# A nanobody against a PUA-like domain

Let's begin with the tyrosine at the very end of the target chain, right beside a tryptophan. It belongs to an rRNA small subunit methyltransferase F RNA-binding PUA-like domain-containing protein from a candidate division WOR-3 bacterium. All structures and binding effects here are computed rather than measured, and may be mistaken.

The target sequence: MVEKILKEIKNRFGIPEEVFTNWKLVLAGDLWIMSDEAYAFPIKNFSRRGIRLVRVYRDGYKLTTAGIQIFGKYATRNVLEISPEQVEDYLEGKDLFMNSSNVENGQVIVKCGDDYLGSGLYVNGKIKNQLPKGRRWY

The starting nanobody: QVQLVESGGGLVQPGGSLRLSCVDSRSFFSGYIKNWYRQAPGKERELVAALKYGGTAKYADSVKGRFTISRDNAKNTVYLQMRDLKPEDTAVYYCNLYNALLGEEGPWGQGTQVTVSS

The two are predicted to dock like this:
């Protein structure tokens, strides 16, 4: 199951599976990633042990914001560059409008320069913002 | 557990240069807004420079044209290059990181002392 999820992430974003080899991966509804130290400390609240890497849905997988900030630099596909002006709109939870780029409909990794920010949903020139409500402080 | 480490301060003559570094051990470095603050004796801590997402820099008026903020995401490091230093730049300099996308404030480090004196 974990191997299938990592292959789907690789197929979507080009992130090699080997970037995860120095981490502990735990499937508990969603896919979690944690250090060896955190894994050895068995508390039930996974948000205090590690980071949610991938949300698991009936019909797919979604790389999380934290996952993108750590591992997005390894992606080679479906990565969308936005301008500094668009970063402000993205942080405010607004949808973005773009001409066609080298991305496919579905989840994209949003970056600005060397900064990997988070997720978007690309549909035919529109990027639906997927930042959680209340993340607008700056 | 999580630690910011500032370095690169010291004693320098007016007109001199220093390069400050701030290293963060956390994995989310690219998702942080990077800030440098300073605090002189008897004064409040003030923002000196900020590096916004995408690399856009903001500076206090008192340091524009003399200070440059930058980062190296591969090294989890933010820099403050200070040139043409003046006695009024004497302060403890602190970096502070804020992740607006995850709603996470970083801690404050111990700071690094910059002293500009002849």
């Amino acid at each position: 199951m974990v191997e299938k999820i990592l292959k789907e992430i690789k197929n979507r974003f080009g992130i090699p599976e080997e970037v995860f080899t120095n981490w502990k991966l735990v499937l508990a509804g969603d896919l979690w990633i944690m250090s060896d130290e955190a894994y050895a400390f068995p508390i039930k609240n996974f948000s205090r042990r590690g980071i949610r890497l991938v949300r698991v849905y009936r019909d797919g997988y979604k790389l999380t914001t934290a996952g993108i900030q750590i591992f997005g630099k390894y992606a080679t596909r479906n990565v969308l560059e936005i301008s500094p002006e668009q970063v402000e709109d993205y942080l405010e939870g607004k949808d973005l409008f773009m001409n066609s780029s080298n991305v496919e409909n579905g989840q994209v990794i949003v970056k600005c320069g060397d900064d990997y920010l988070g997720s978007g949903l690309y549909v035919n020139g529109k990027i639906k913002n997927q930042l959680p409500k209340g993340r607008r402080w700056y | 557990q999580v630690q910011l480490v500032e370095s690169g301060g010291g004693l320098v003559q007016p007109g001199g240069s220093l390069r400050l570094s701030c290293v963060d051990s956390r994995s989310f470095f690219s998702g942080y807004i990077k800030n440098w603050y300073r605090q002189a004796p008897g004064k409040e801590r003030e923002l000196v420079a900020a590096l916004k997402y995408g690399g856009t820099a903001k500076y206090a008026d008192s340091v524009k044209g003399r200070f440059t903020i930058s980062r190296d995401n591969a090294k989890n490091t933010v820099y403050l290059q200070m040139r043409d230093l003046k006695p009024e730049d004497t302060a403890v300099y602190y970096c502070n990181l804020y992740n607006a996308l995850l709603g996470e404030e970083g801690p404050w480090g111990q700071g690094t002392q910059v002293t500009v004196s002849s």

That tyrosine is target Y138, and the binder's I33 and K52 initially lie against it. Every change is made in the binder, and we compare each variant with the best design so far, which I'll call the reference.

## CDR1 and its neighboring loops

The S27F/G54L variant is likely to bind far less avidly than the starting design. In CDR1, S27 rests on target I70, while in CDR2 the G54 backbone hydrogen-bonds to target D115. Added bulk might disturb either site, but the variant cannot be placed reliably, so we can't say which.

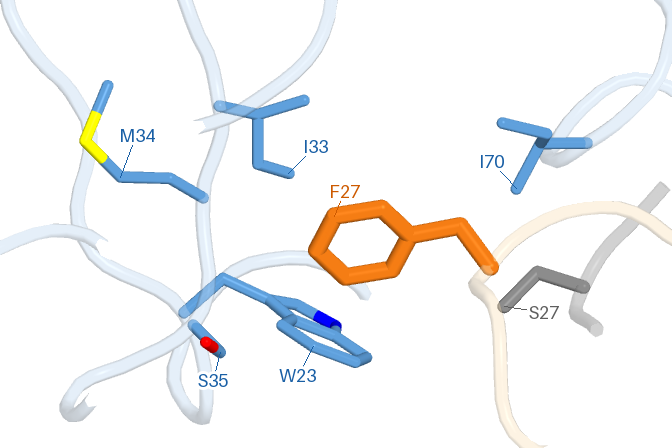
S27F with target W23, M34 and I70, showing the old side chain in gray, the new one in orange and target residues in blue. These views use one predicted model apiece and draw its polar contacts as dashes; the text follows the consensus of the predictions, so the two can differ.

Modelling of F28Y/L101W places it above the reference. In CDR3, L101 touches target Y90, L91, L117 and L131. Tryptophan keeps those and adds T65, V110 and G118, suggesting that it fills this largely hydrophobic pocket better. In CDR1, Y28 keeps target I51 and I70 and trades A66 for Q69. We can't divide the credit, and both changes go forward.

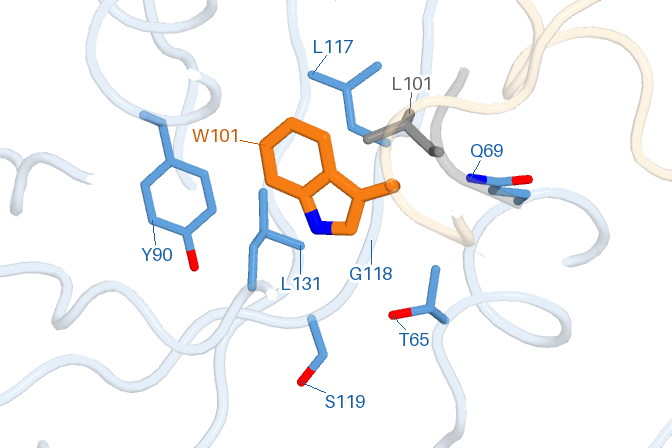
L101W among target T65, Y90, L117, G118 and L131.

## Around the target's tail

Carrying K52V, the binder is expected to attach more firmly. This CDR2 lysine gives up a salt bridge to target E88 and contact with W137, and valine settles against Y138. The binder's K58 takes over the salt bridge, while W101 gains a hydrogen bond to the target S119 backbone. Plausibly, a compact hydrophobic residue suits this spot when another lysine can pair with the acid. We keep V52.

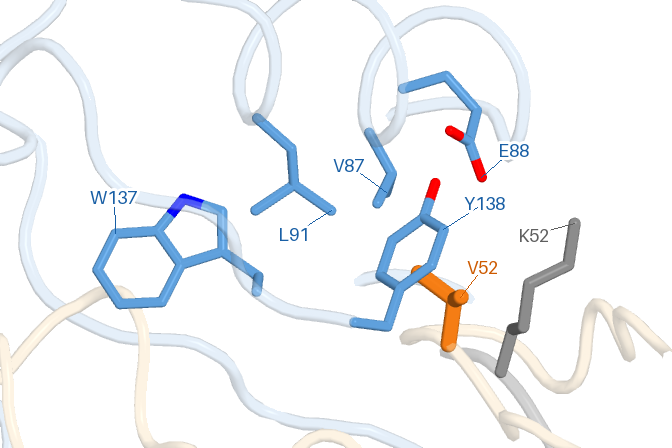
K52V beside target E88, W137 and Y138.

Now we apply Y98K/G106T in CDR3, and the prediction is enhanced binding. Like the tyrosine, K98 lies along target W137, but it also hydrogen-bonds to the R136 backbone, which may help. Position 106 has no lasting contact either way. CDR1 shifts too, bringing F29 onto target A66, Q69 and I70 as Y28 leaves I51 and Q69. Both changes join the reference.

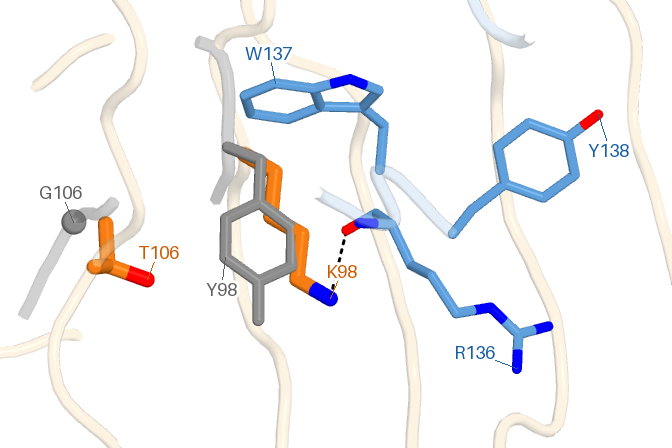
Y98K/G106T with target R136, W137 and Y138.

With V52G/K98Y introduced, predicted affinity falls. Glycine has no side chain to lay against target Y138 and only grazes D115. The restored tyrosine loses target R136 and W137, merely brushing G134. A looser hold on the tail is a reasonable explanation, so V52 and K98 stay.

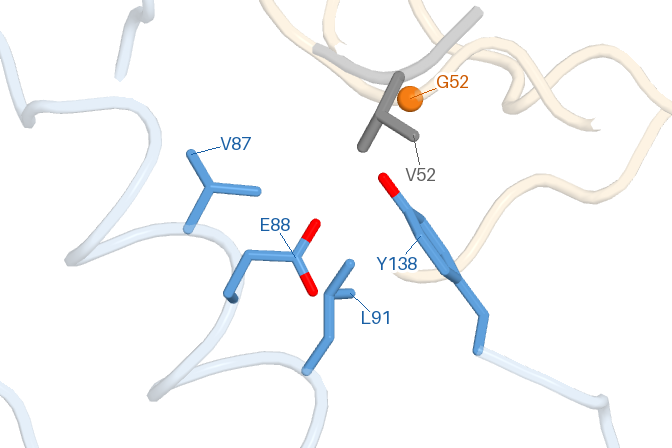
V52G near target V87, E88, L91 and Y138.

## The hydrophobic pocket and its rim

When N99Q/W101M is applied, binding should weaken sharply. In the reference, N99 hydrogen-bonds to target Q69 and W101 occupies the pocket. Glutamine is longer than asparagine, and methionine lacks tryptophan's broad ring and its hydrogen-bond donor. Either could matter, but there is no trustworthy bound structure to check.

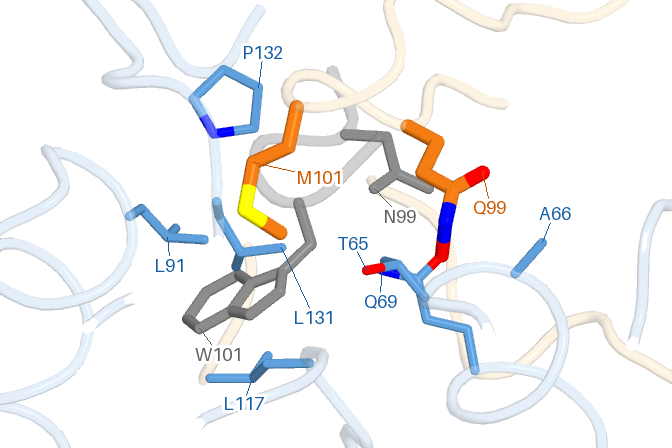
N99Q/W101M with target T65, Q69, L117 and L131.

The K58W/W101T variant is likely to bind much less avidly than the reference. In CDR2, W58 loses both the salt bridge to target E88 and contact with Y138. T101 hydrogen-bonds to target Q69 and the L117 backbone, but of the old packing only L131 remains. The new polar contacts apparently can't repay these combined losses.

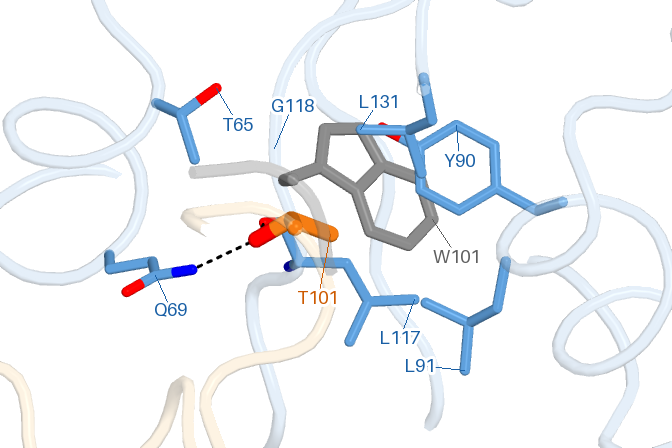
W101T among target Q69, Y90, L117 and L131.

The calculation puts Y53W/K98W far below the reference. In CDR2, W53 keeps the tyrosine's partners, target V87 and L117, and adds Y90. W98 stays on target W137 but loses the hydrogen bond to R136, and the binder's F29 slips from target A66, Q69 and I70. Notice that an added contact at one position is no guarantee of a better design.

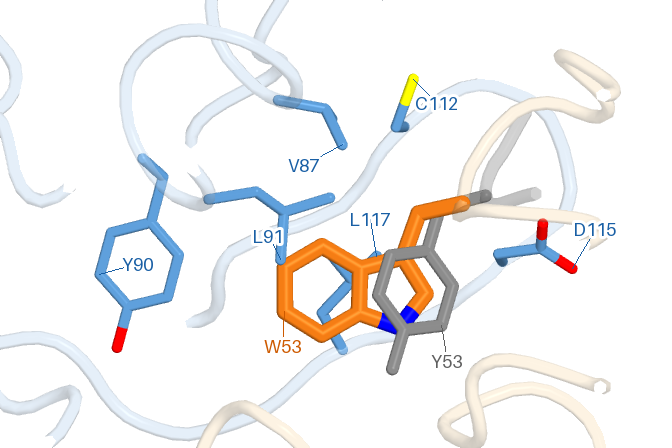
Y53W beside target V87, Y90 and L117.

## Around target Q69

We change CDR3 by N99D/E105R, and severe impairment is predicted. D99 preserves the hydrogen bond to target Q69. Where E105 only grazes target R135, arginine hydrogen-bonds to the Y138 backbone. F29 slips again, but the local contacts don't explain so large a drop. Partly burying a charge at 99 is one possible cost.

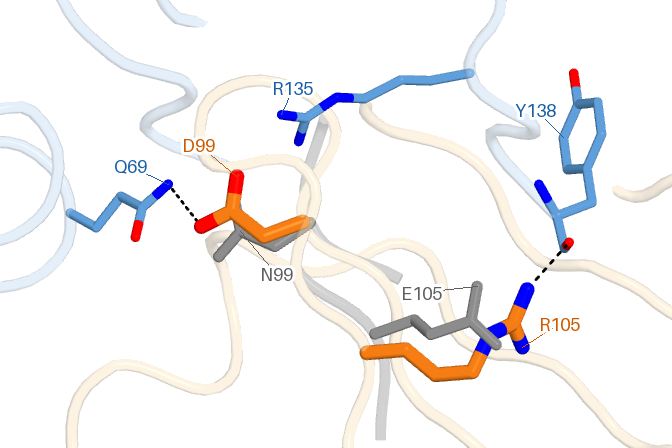
N99D/E105R with target Q69, R135 and Y138.

With G31L alone, computed affinity drops steeply. This CDR1 glycine hydrogen-bonds through its backbone to target Q69. Leucine replaces that bond with simple packing, and F29 loses the same contacts as before. The loop probably needs glycine's small size or flexibility to sit this way.

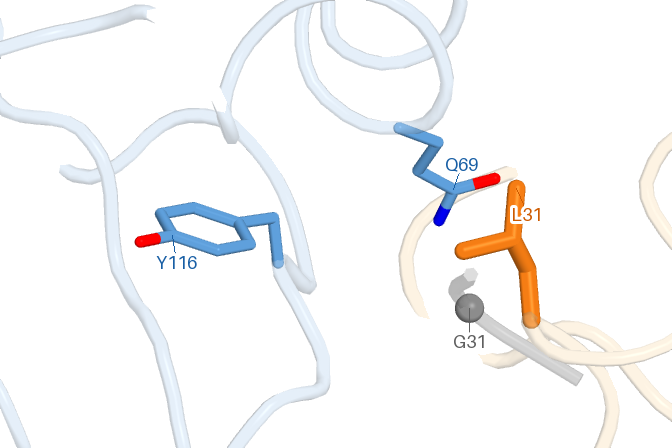
G31L beside target Q69 and Y116.

## The helix at target E88 and the nearby tail

Applying Y53I/K58N should greatly weaken the interaction. These CDR2 changes remove the ring that covers target V87 and L117, along with the charge that pairs with E88. Both losses are plausible causes, although the new contacts are too uncertain to describe.

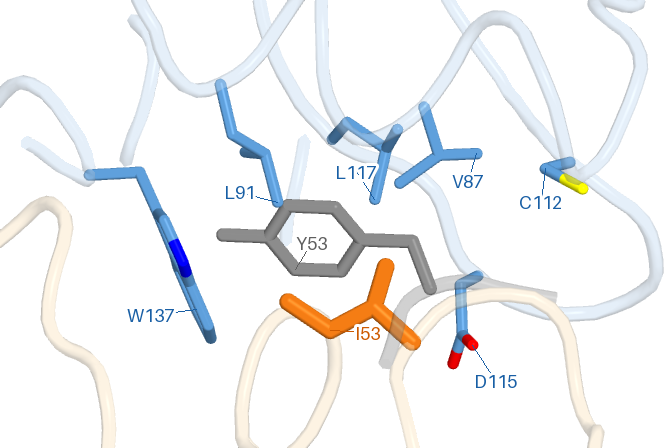
Y53I with target V87, L91, D115 and L117.

The G31E/Y53F variant is expected to bind far less avidly than the reference. It puts a charged side chain where glycine approaches target Q69, and strips the hydroxyl from the ring on V87 and L117. No dependable binding arrangement emerges. G31L makes position 31 a suspect, but doesn't clear Y53F.

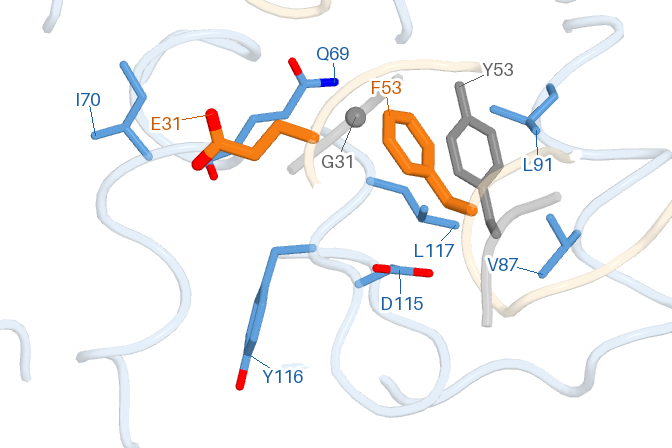
G31E/Y53F with target Q69, V87, Y116 and L117.

Modelling ranks A100L/G103F well below the reference. In CDR3, leucine keeps alanine's contact with target W137 but exchanges L131 for L91. Phenylalanine leans on target R135, which glycine only skims. Over in CDR1, S30 loses a backbone hydrogen bond with target Q69 and its packing against Y116. Perhaps bulk around W101 changes how the whole binder sits.

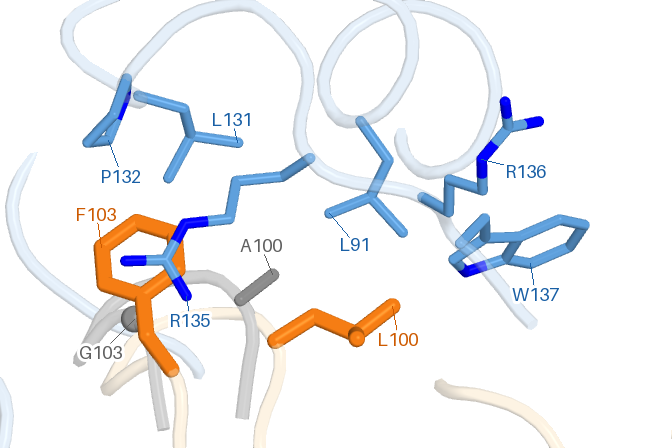
A100L/G103F among target L91, L131, R135 and W137.

Carrying K58I, the binder should attach much less firmly. Isoleucine still touches target Y138 but cannot form the salt bridge to E88, and F29 slips once more. Because this change comes alone, it is our clearest hint that the charge at 58 matters.

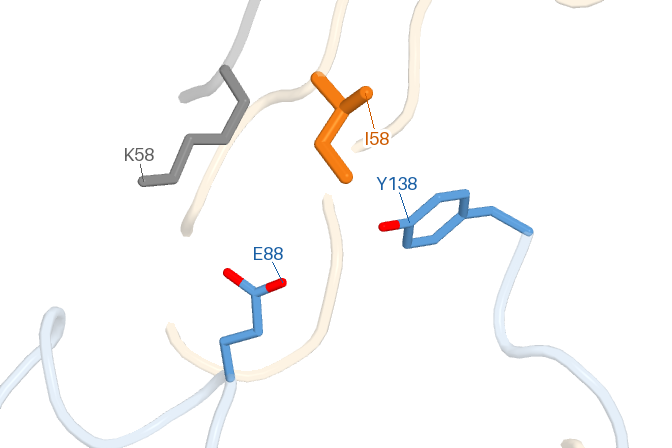
K58I beside target E88 and Y138.

## Where CDR1 meets the target

For S30G/V52I, the prediction is no net effect on binding. I52 touches target Y138 just as valine does. Glycine gives up serine's hydrogen bonds to target Q69 and Y116, while new packing by Y28 on target Q69 and I33 on target L91 may compensate. F29 slips here too, so that movement alone can't explain the earlier drops. The reference stays.

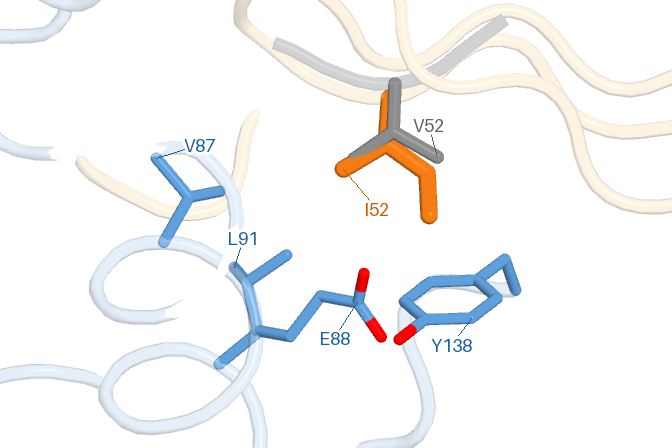
V52I near target V87, E88, L91 and Y138.

With F29L/N35W introduced in CDR1, modelled affinity falls. F29 spans target I51, A66, Q69 and I70, whereas leucine finds no stable partner. W35 lies against target W137 and Y138 but loses asparagine's hydrogen bond to the W137 backbone. S30 and G31 also lose backbone bonds to target Q69, suggesting a loosened loop. Neither change is kept.

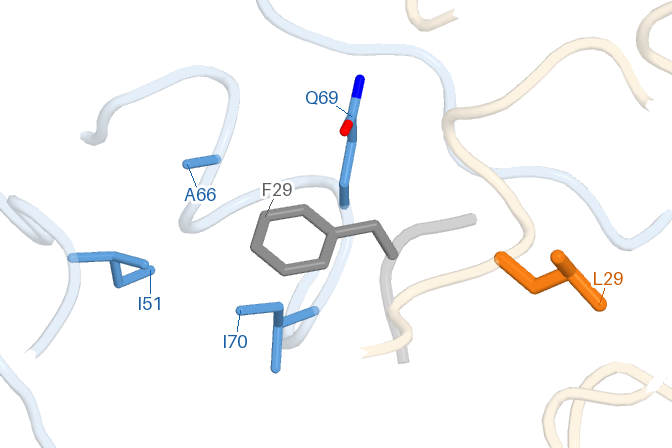
F29L with target I51, A66, Q69 and I70.

## The whole interface

The best design carries F28Y/K52V/Y98K/L101W/G106T and is predicted to bind far better than the start, with a confidently modelled interface.

Its sequence: QVQLVESGGGLVQPGGSLRLSCVDSRSYFSGYIKNWYRQAPGKERELVAALVYGGTAKYADSVKGRFTISRDNAKNTVYLQMRDLKPEDTAVYYCNLKNAWLGEETPWGQGTQVTVSS

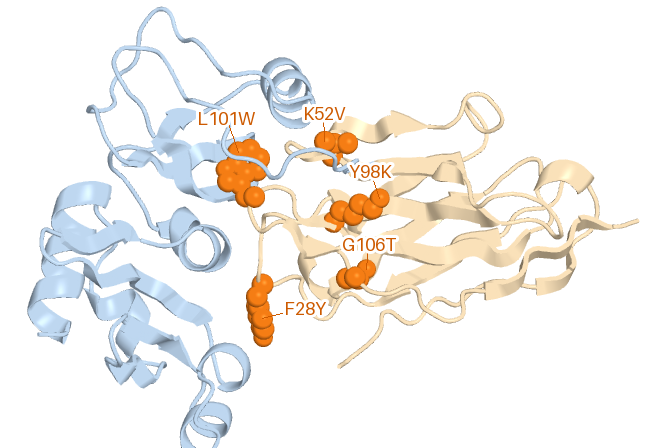
The final complex, with the target in pale blue, the binder in pale orange and side chains that differ from the start as orange spheres.

So what does this target want? The predictions favor a large aromatic at binder position 101, in the pocket lined by target Y90, L117 and L131, although that position never changes alone. At the tail, they favor valine or perhaps isoleucine at 52 against target Y138, and lysine at 98 along target W137, reaching the R136 backbone. They also favor lysine at 58 opposite target E88, and glycine at 31 beside target Q69.

With less direct support, they favor keeping the binder's rings at 29 and 53, asparagines at 35 and 99, and small residues at 27, 54, 100 and 103. What they most often disfavor is trading a salt bridge or a backbone hydrogen bond for hydrophobic bulk.